Biochemist: The target is a putative lipoprotein from Enterobacterales: MPPHTKHSLLVPPDIIDRKKKITLEPQFLGDKHIIPNERTINNLVIVEIKPEFQSEFRNIVLPEMVESLKVEKGVLAMYAGTDSETPKRWYFYEIYASEEDYQLHRQTLHFLDYLRQTAHMSTSKDAIPVKPVFLRNKGGIKQDPHR

The starting minibinder is: MAESFRSEDEAVESVRRRLGLSEEEKEELRKALKMIGLIPRSRKTGRWILLNVSDKDLREMVKKSLQ

Backbone model:
Amino acid sequence: MPPHTKHSLLVPPDIIDRKKKITLEPQFLGDKHIIPNERTINNLVIVEIKPEFQSEFRNIVLPEMVESLKVEKGVLAMYAGTDSETPKRWYFYEIYASEEDYQLHRQTLHFLDYLRQTAHMSTSKDAIPVKPVFLRNKGGIKQDPHR
Amino acid sequence: MAESFRSEDEAVESVRRRLGLSEEEKEELRKALKMIGLIPRSRKTGRWILLNVSDKDLREMVKKSLQ
């Protein structure tokens, strides 16, 4: 397995925690852009998960997303949430550096293992290609998955 | 190596033959493959991609999906 390198993202000095020497991994910074081009892939994925599998699905999909972000430099961002009024409906927003990186993601062992484990849990799955209009964040935004 | 196809129907037919399923089982197979996400479409080429899983895994995933 080849060694992983961080993306060439710029980290603003004011994000760095000098006490712990922790460097945040920024996704996008102000007027500095990592990959602002037409090759970047954005997906909105809507998955309906059977009520009896909600907890199990969560325990399978979240580690897969963490692994994807950790080992695939072509996976730029992944966000997950459930519909506030219809909790069985999952929303995933995914950003890949290119179509090639998206295809590589779908061929990884961790992604295929996720598909194998969850094959019986969904009632529908829609992957909607998105043309991004505005992509900004302040960096360091995380939701702790163990809550 | 991932196979690609000009249409969804061709991708489904390829899997049907590979698994030895009847023509009558084809539409259930199509639903399973789409629900699992094994035959996504490439936005770059417009072709349908069959993700590279073993025959054993393919059979098991399809069987589970139809339960």
């Amino acid at each position: 397995m080849p060694p992983h390198t961080k993306h060439s993202l710029l980290v603003p000095p004011d994000i760095i925690d000098r006490k712990k020497k922790i460097t945040l991994e920024p996704q996008f910074l102000g007027d500095k852009h990592i990959i602002p081009n037409e090759r970047t892939i954005n997906n909105l994925v809507i998955v309906e998960i059977k009520p009896e599998f909600q907890s199990e699905f969560r325990n399978i999909v979240l580690p897969e997303m963490v692994e994807s972000l950790k080992v695939e430099k072509g996976v730029l961002a992944m966000y997950a949430g459930t519909d506030s009024e219809t909790p069985k409906r999952w929303y995933f927003y995914e950003i890949y550096a290119s179509e090639e990186d998206y295809q590589l993601h779908r061929q990884t062992l961790h992604f295929l293992d996720y598909l194998r484990q969850t094959a019986h849990m969904s009632t529908s799955k829609d992957a909607i290609p998105v043309k991004p209009v505005f992509l900004r964040n302040k960096g360091g935004i995380k939701q702790d998955p163990h809550r | 190596m991932a196979e690609s196809f000009r249409s969804e129907d061709e991708a489904v037919e390829s899997v049907r033959r590979r698994l030895g399923l009847s023509e009558e089982e084809k539409e259930e197979l199509r639903k399973a493959l789409k629900m699992i996400g094994l035959i996504p479409r490439s936005r770059k080429t417009g072709r349908w991609i069959l993700l590279n899983v073993s025959d054993k895994d393919l059979r098991e995933m399809v069987k589970k999906s139809l339960q």

Structural biologist: Every structure and binding effect here comes from computation, not from measurement.

Biochemist: The first step is K64->R, in the binder's third helix, where the lysine only grazes target R116, A119 and H120. How does it change binding?

Structural biologist: It leaves predicted binding about as is. The arginine lies against H120 and hydrogen-bonds to it and to the R116 backbone, while binder M35 gains a backbone hydrogen bond to target S122. These additions bring no clear benefit, so the starting design remains the parent sequence.

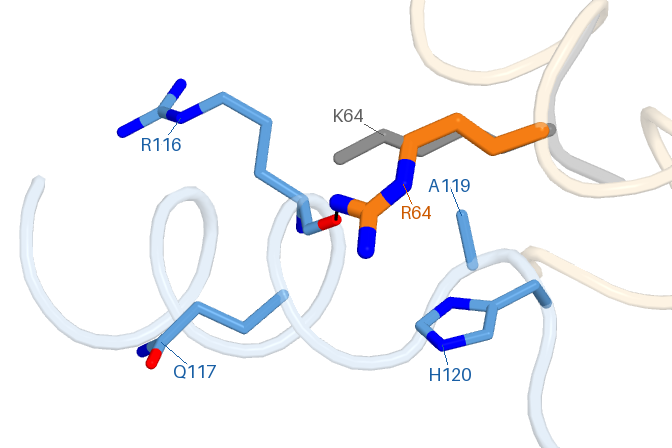
Binder K64->R, with the old side chain in gray, the new one in orange, and target R116, Q117, A119 and H120 in blue. These views use one predicted model apiece and draw its polar contacts as dashes; some don't hold up in repeat predictions, and the text doesn't count them.

Biochemist: Binder M35, in the second helix, rests on target T123. How do you rate M35->S?

Structural biologist: Most likely neutral, by the prediction, and it isn't kept. Serine still meets T123 and makes a backbone hydrogen bond to target S122, which may make up for its shorter reach.

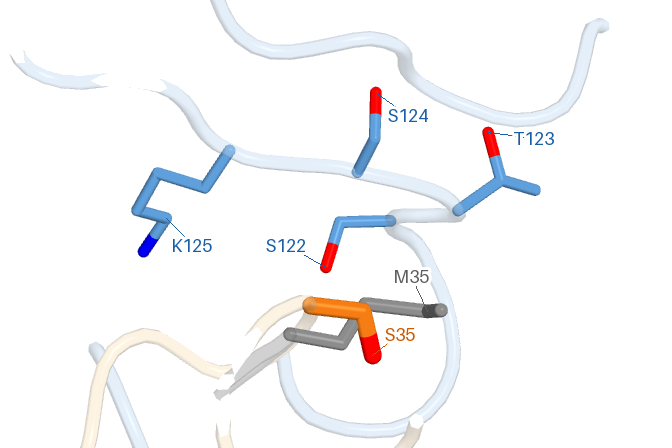
Binder M35->S beside target S122, T123, S124 and K125.

Biochemist: Binder M61, in the third helix, sits against target L115 and R116. Does M61->H reduce affinity?

Structural biologist: Yes, it reduces the predicted affinity, and the variant has no reliable placement on the target. A flexible, nonpolar methionine probably suits the leucine and the arginine's carbon stem better than a polar ring does.

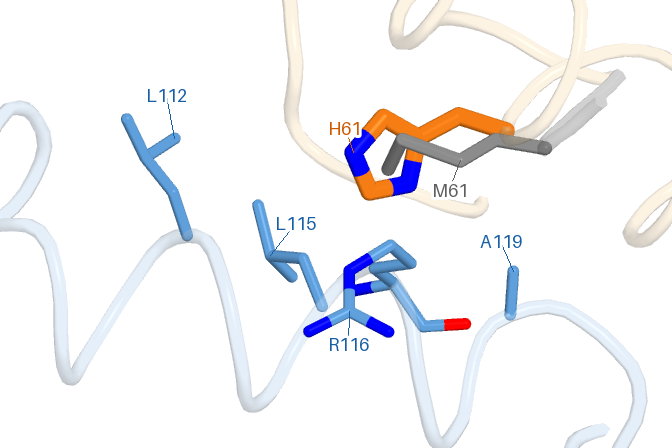
Binder M61->H with target L112, L115, R116 and A119.

Biochemist: I'm considering ordering K64->I, replacing that lysine at the fringe of target R116, A119 and H120. Does it bind better or worse than the parent sequence?

Structural biologist: Worse; predicted binding drops. The complex is too uncertain to show new contacts. Since arginine is tolerated, I suspect this position prefers a long, charged side chain to a branched, greasy one.

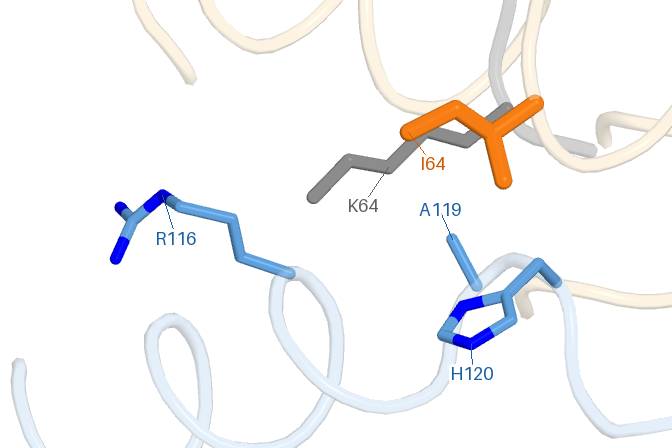
Binder K64->I near target R116, A119 and H120.

Biochemist: Would M61->S, replacing the methionine on target L115 and R116, give me a better binder?

Structural biologist: No, a worse one is expected, with no dependable bound arrangement. Serine is small, so the trouble with histidine is unlikely to be crowding alone. Both changes plausibly give up useful nonpolar contact.

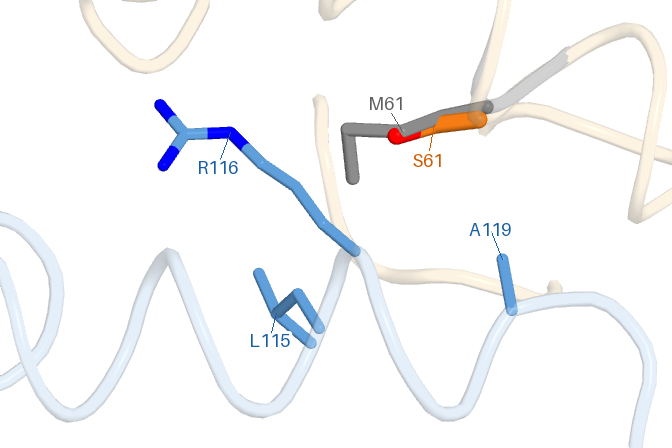
Binder M61->S with target L115, R116 and A119.

Biochemist: Binder I49, in the third strand, just brushes target Q103. Would I49->H bind better or worse than the parent sequence?

Structural biologist: Neither; it is computed to be about the same, and I49 stays. Histidine finds no lasting partner on the target, so this position seems to contribute little.

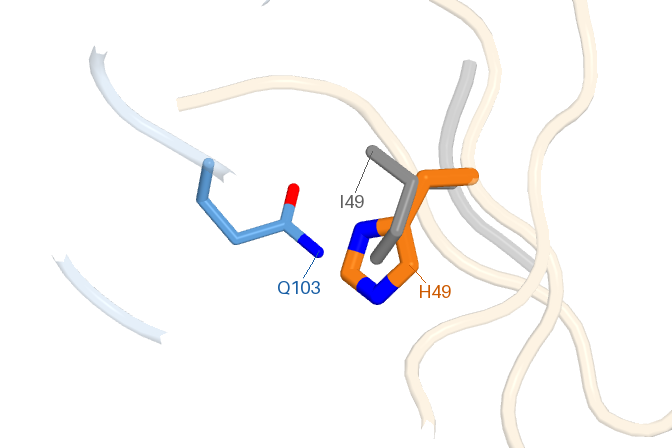
Binder I49->H near target Q103.

Biochemist: Binder S42, in the second strand, hydrogen-bonds to target E99. What does S42->N do to binding?

Structural biologist: It boosts predicted binding and joins the parent sequence. Asparagine trades that hydrogen bond for close contact with both E99 and Q103. Its larger amide may cover this polar face of the target helix more fully.

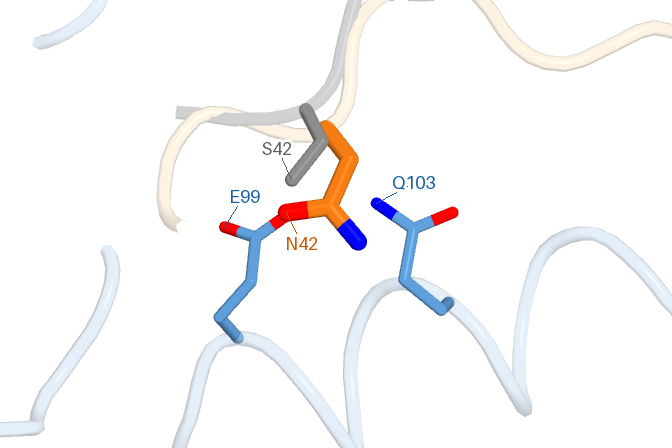
Binder S42->N with target E99 and Q103.

Biochemist: In the adjoining loop, binder R43 hydrogen-bonds to target N43, makes a backbone hydrogen bond to target E99 and leans on target P129. What is your rating of R43->Y?

Structural biologist: Very harmful, the prediction suggests. No trustworthy pose emerges, so the reason is an inference: a rigid aromatic ring probably cannot reproduce arginine's combination of a flexible stem and a tip rich in hydrogen-bond donors.

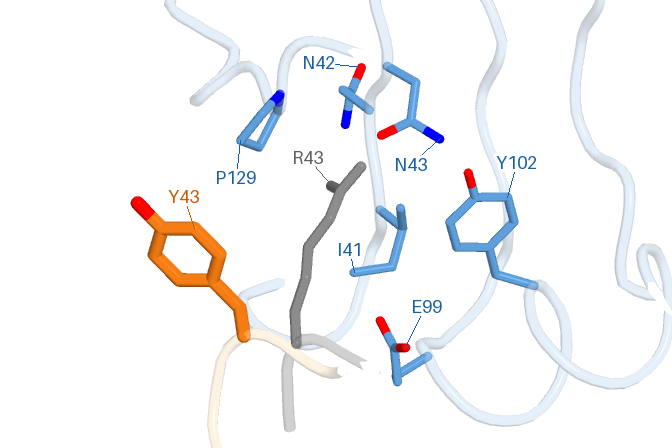
Binder R43->Y, laid onto the earlier design's pose, with target I41, N42, N43, E99, Y102 and P129.

Biochemist: Binder I36, in the second helix, contacts target A119 and makes a backbone hydrogen bond to target K125. Does I36->Y lower affinity?

Structural biologist: Yes, modelled affinity falls sharply, and how the variant would sit is unclear. Isoleucine is a compact nonpolar partner for alanine. Tyrosine may be too large to fit while the backbones stay within bonding distance.

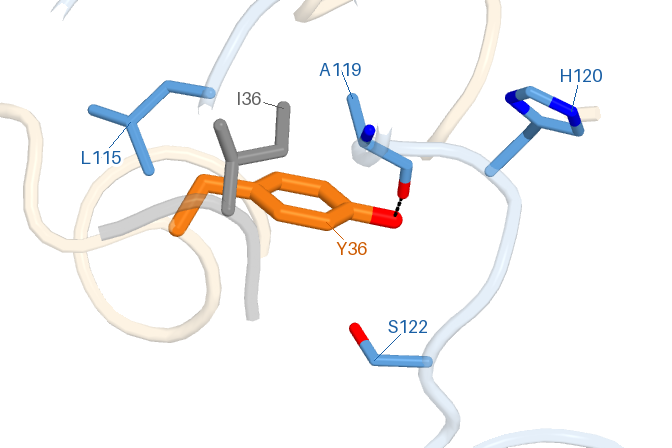
Binder I36->Y among target L115, A119, H120 and S122.

Biochemist: Binder L51 lies in a loop, against target R106 and L112. If I order L51->H, is it better or worse than the parent sequence?

Structural biologist: Worse; computed binding drops, and the new contacts can't be assigned with confidence. Two leucines make a natural hydrophobic pair, which a polar ring would probably spoil.

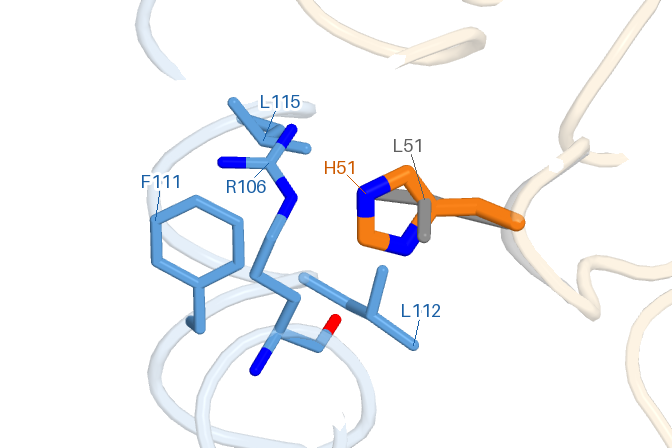
Binder L51->H with target R106, F111, L112 and L115.

Biochemist: This step combines L50->M and S65->R. Binder L50, in the third strand, has no consistent target contact, and binder S65, in the third helix, skims target A119 and H120. Would the pair give me a better binder?

Structural biologist: Yes, a better one is predicted, and both changes are carried forward. M50 still has no stable contact. R65 lies on A119 and hydrogen-bonds to the backbone of target A119 and S122, plausibly because arginine can reach carbonyls in that loop. Binder M35 also gains contact with target S124 and a backbone hydrogen bond to target K125. The contacts point toward R65, but neither change is tested alone, so the credit belongs to the pair.

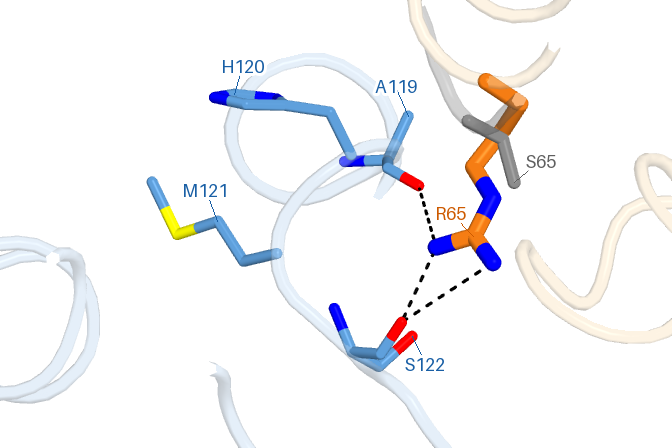
Binder S65->R beside target A119, H120, M121 and S122.

Biochemist: In this parent sequence, binder L51 rests on target L112. Would L51->V bind better or worse?

Structural biologist: Far worse than the parent sequence, as modelled. Valine only grazes target R106 and Q107. Binder R43 gains a salt bridge to target E99, and binder N52 a backbone hydrogen bond to Q107, but R43 leaves target P129 and binder M35 loses its backbone bond to target K125. Being nonpolar apparently isn't enough: without leucine's reach, the interface may shift.

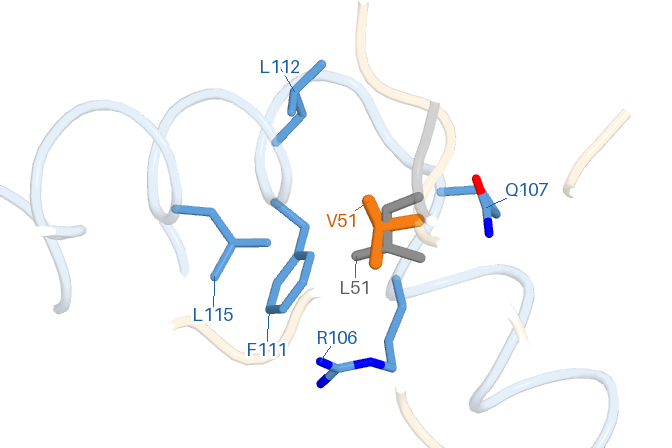
Binder L51->V with target R106, Q107, F111, L112 and L115.

Biochemist: Binder M35 now lies along target S122, T123 and S124, with its backbone bond to K125, and binder K64 rests on target H120. How do M35->Y and K64->N together change binding?

Structural biologist: They erode predicted binding severely. Tyrosine keeps T123 and S124 but loses S122 and the K125 bond, asparagine hardly reaches H120, and binder R65 no longer lies on target A119. Either the bulky ring or the shorter side chain at 64 could be responsible, or both.

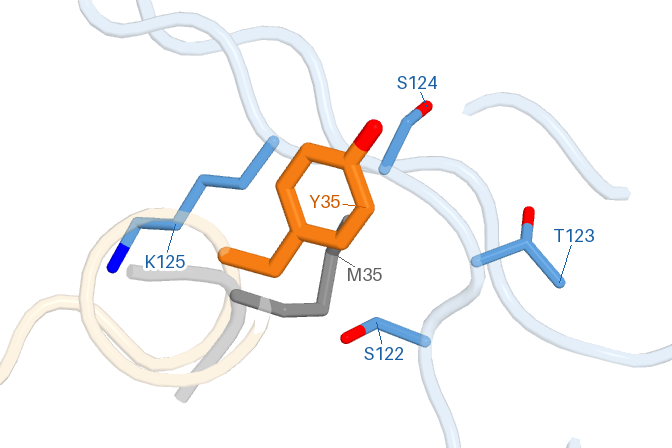
Binder M35->Y beside target S122, T123, S124 and K125.

Biochemist: Binder P40, in the second strand, sits against target R106. How would you rate P40->S?

Structural biologist: Most likely beneficial, by the prediction, and it enters the parent sequence. Serine hydrogen-bonds to R106, and binder L51 gains contact with target F111. A small polar residue probably suits the arginine better, and removing proline may also relax the strand.

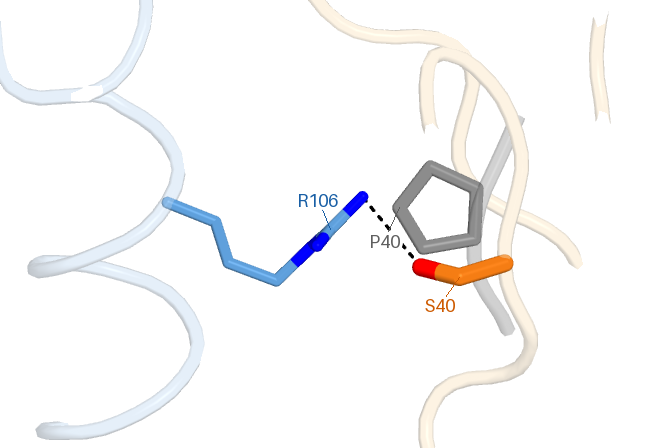
Binder P40->S with target R106.

Biochemist: Take M35->R with K64->R. The methionine spans target S122 to S124 and bonds through the backbone to K125, while the lysine touches target H120. Does the pair reduce affinity?

Structural biologist: Yes, it greatly reduces the expected affinity. R35 hydrogen-bonds to the target's T123 backbone in place of methionine's contacts, while R64 touches and hydrogen-bonds to H120. Binder N42 loses target Q103, and binder L51 loses target F111. K64->R was neutral earlier, which casts suspicion on the charged residue at 35.

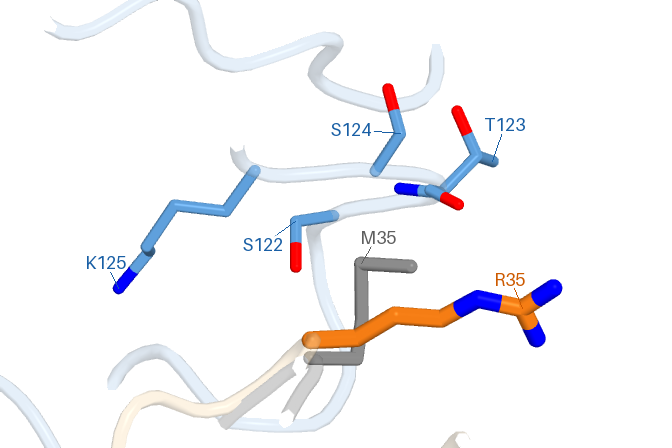
Binder M35->R beside target S122, T123, S124 and K125.

Biochemist: Suppose I order K64->R alone in the current parent sequence, where the lysine lies against target H120. Better or worse?

Structural biologist: Neither; predicted binding is about the same, and lysine stays. Arginine keeps the H120 contact and adds a hydrogen bond to it, again without evident gain. That implicates M35->R in the previous step's loss.

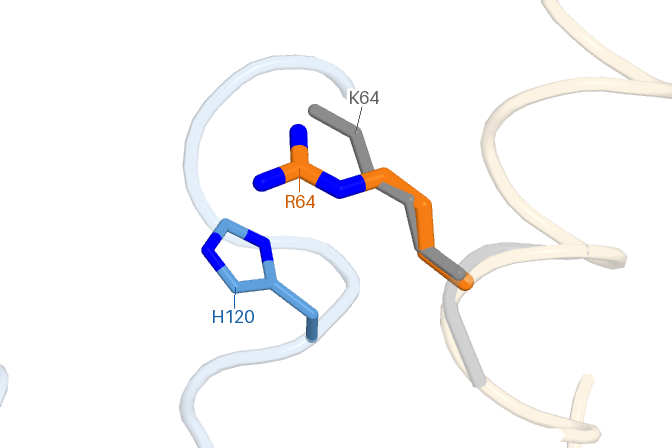
Binder K64->R with target H120.

Biochemist: What about M35->S with L51->A? Binder M35 has its contacts from target S122 to K125, and binder L51 nestles against target R106, F111 and L112. Would I get a better binder?

Structural biologist: No, it is predicted to be a worse one. Serine makes only a backbone hydrogen bond to S122, and alanine scarcely reaches target L112 and L115. Lost packing is the likely cause. Serine at 35 was tolerated before, but methionine made fewer contacts then, so I can't blame alanine alone.

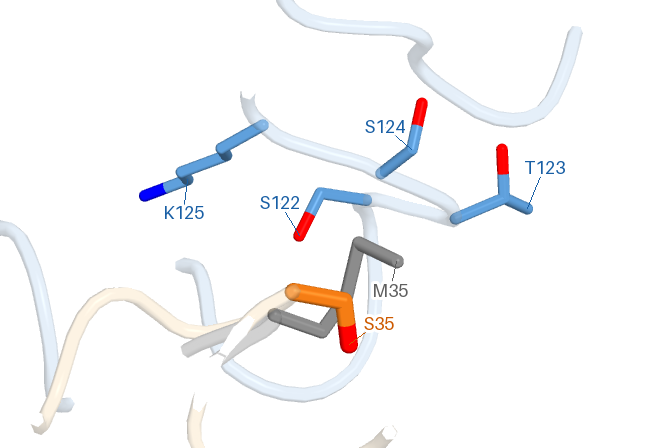
Binder M35->S with target S122, T123, S124 and K125.

Biochemist: Binder K44, in a loop, touches target E99 and forms a salt bridge with target E100. Binder M61 covers target L115, R116 and A119. Would K44->M with M61->H bind better or worse than the parent sequence?

Structural biologist: Much worse, according to the prediction. M44 keeps E99 but cannot form the salt bridge, and H61 keeps R116 and A119 but loses L115. Binder M35 and I36 both lose their backbone bonds to target K125. M35 also trades packing against target S122 for K125, and binder R43 settles against E99. Histidine at 61 was already harmful alone; losing the charge at 44 may add to that, though it isn't tested separately.

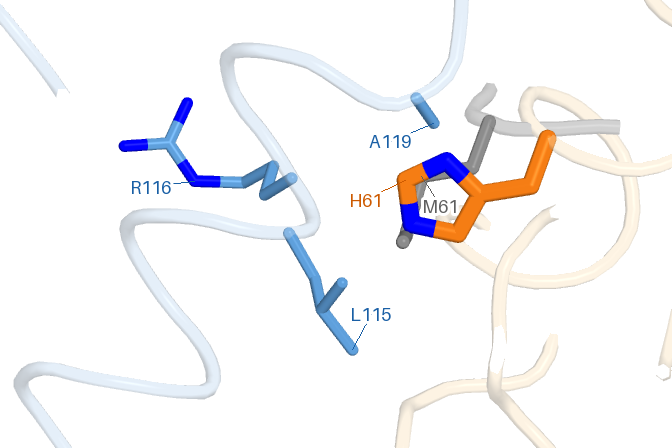
Binder M61->H with target L115, R116 and A119.

Biochemist: Which design comes out best overall?

Structural biologist: The one carrying P40->S, S42->N, L50->M and S65->R. It is predicted to bind far better than the start, with a confidently modelled interface. Its sequence is: MAESFRSEDEAVESVRRRLGLSEEEKEELRKALKMIGLISRNRKTGRWIMLNVSDKDLREMVKKRLQ

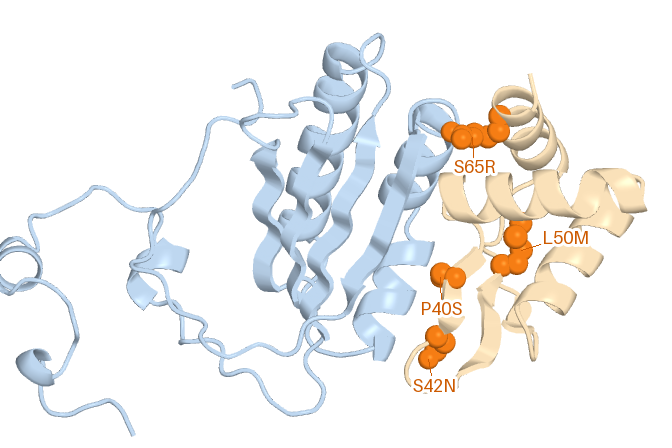
The whole final complex, with the target in pale blue, the binder in pale orange and the side chains that differ from the start as orange spheres.

Biochemist: So what does this target want from a binder?

Structural biologist: The predictions favor nonpolar side chains of the right length at the center: binder L51 against target R106, F111 and L112, binder M61 against target L115, R116 and A119, and binder I36 on A119. Beside them, a flexible M35 follows target S122 to S124, and both M35 and I36 make backbone hydrogen bonds to target K125.

Around that center, they favor polar partners. A small hydroxyl at binder 40 meets target R106, an amide at binder 42 covers target E99 and Q103, and an arginine at binder 43 reaches target N43 and P129. Binder K44 pairing with target E100 and binder R65 reaching the target's loop backbone also look useful, though their evidence comes from paired changes. Lysine or arginine serves at binder 64, next to target H120.

They disfavor tyrosine at binder 36 or 43, polar or shortened side chains at 51 and 61, isoleucine at 64, and probably arginine at 35. An extra hydrogen bond does not by itself mean better predicted binding, so preserve the central packing while adjusting the polar contacts around it.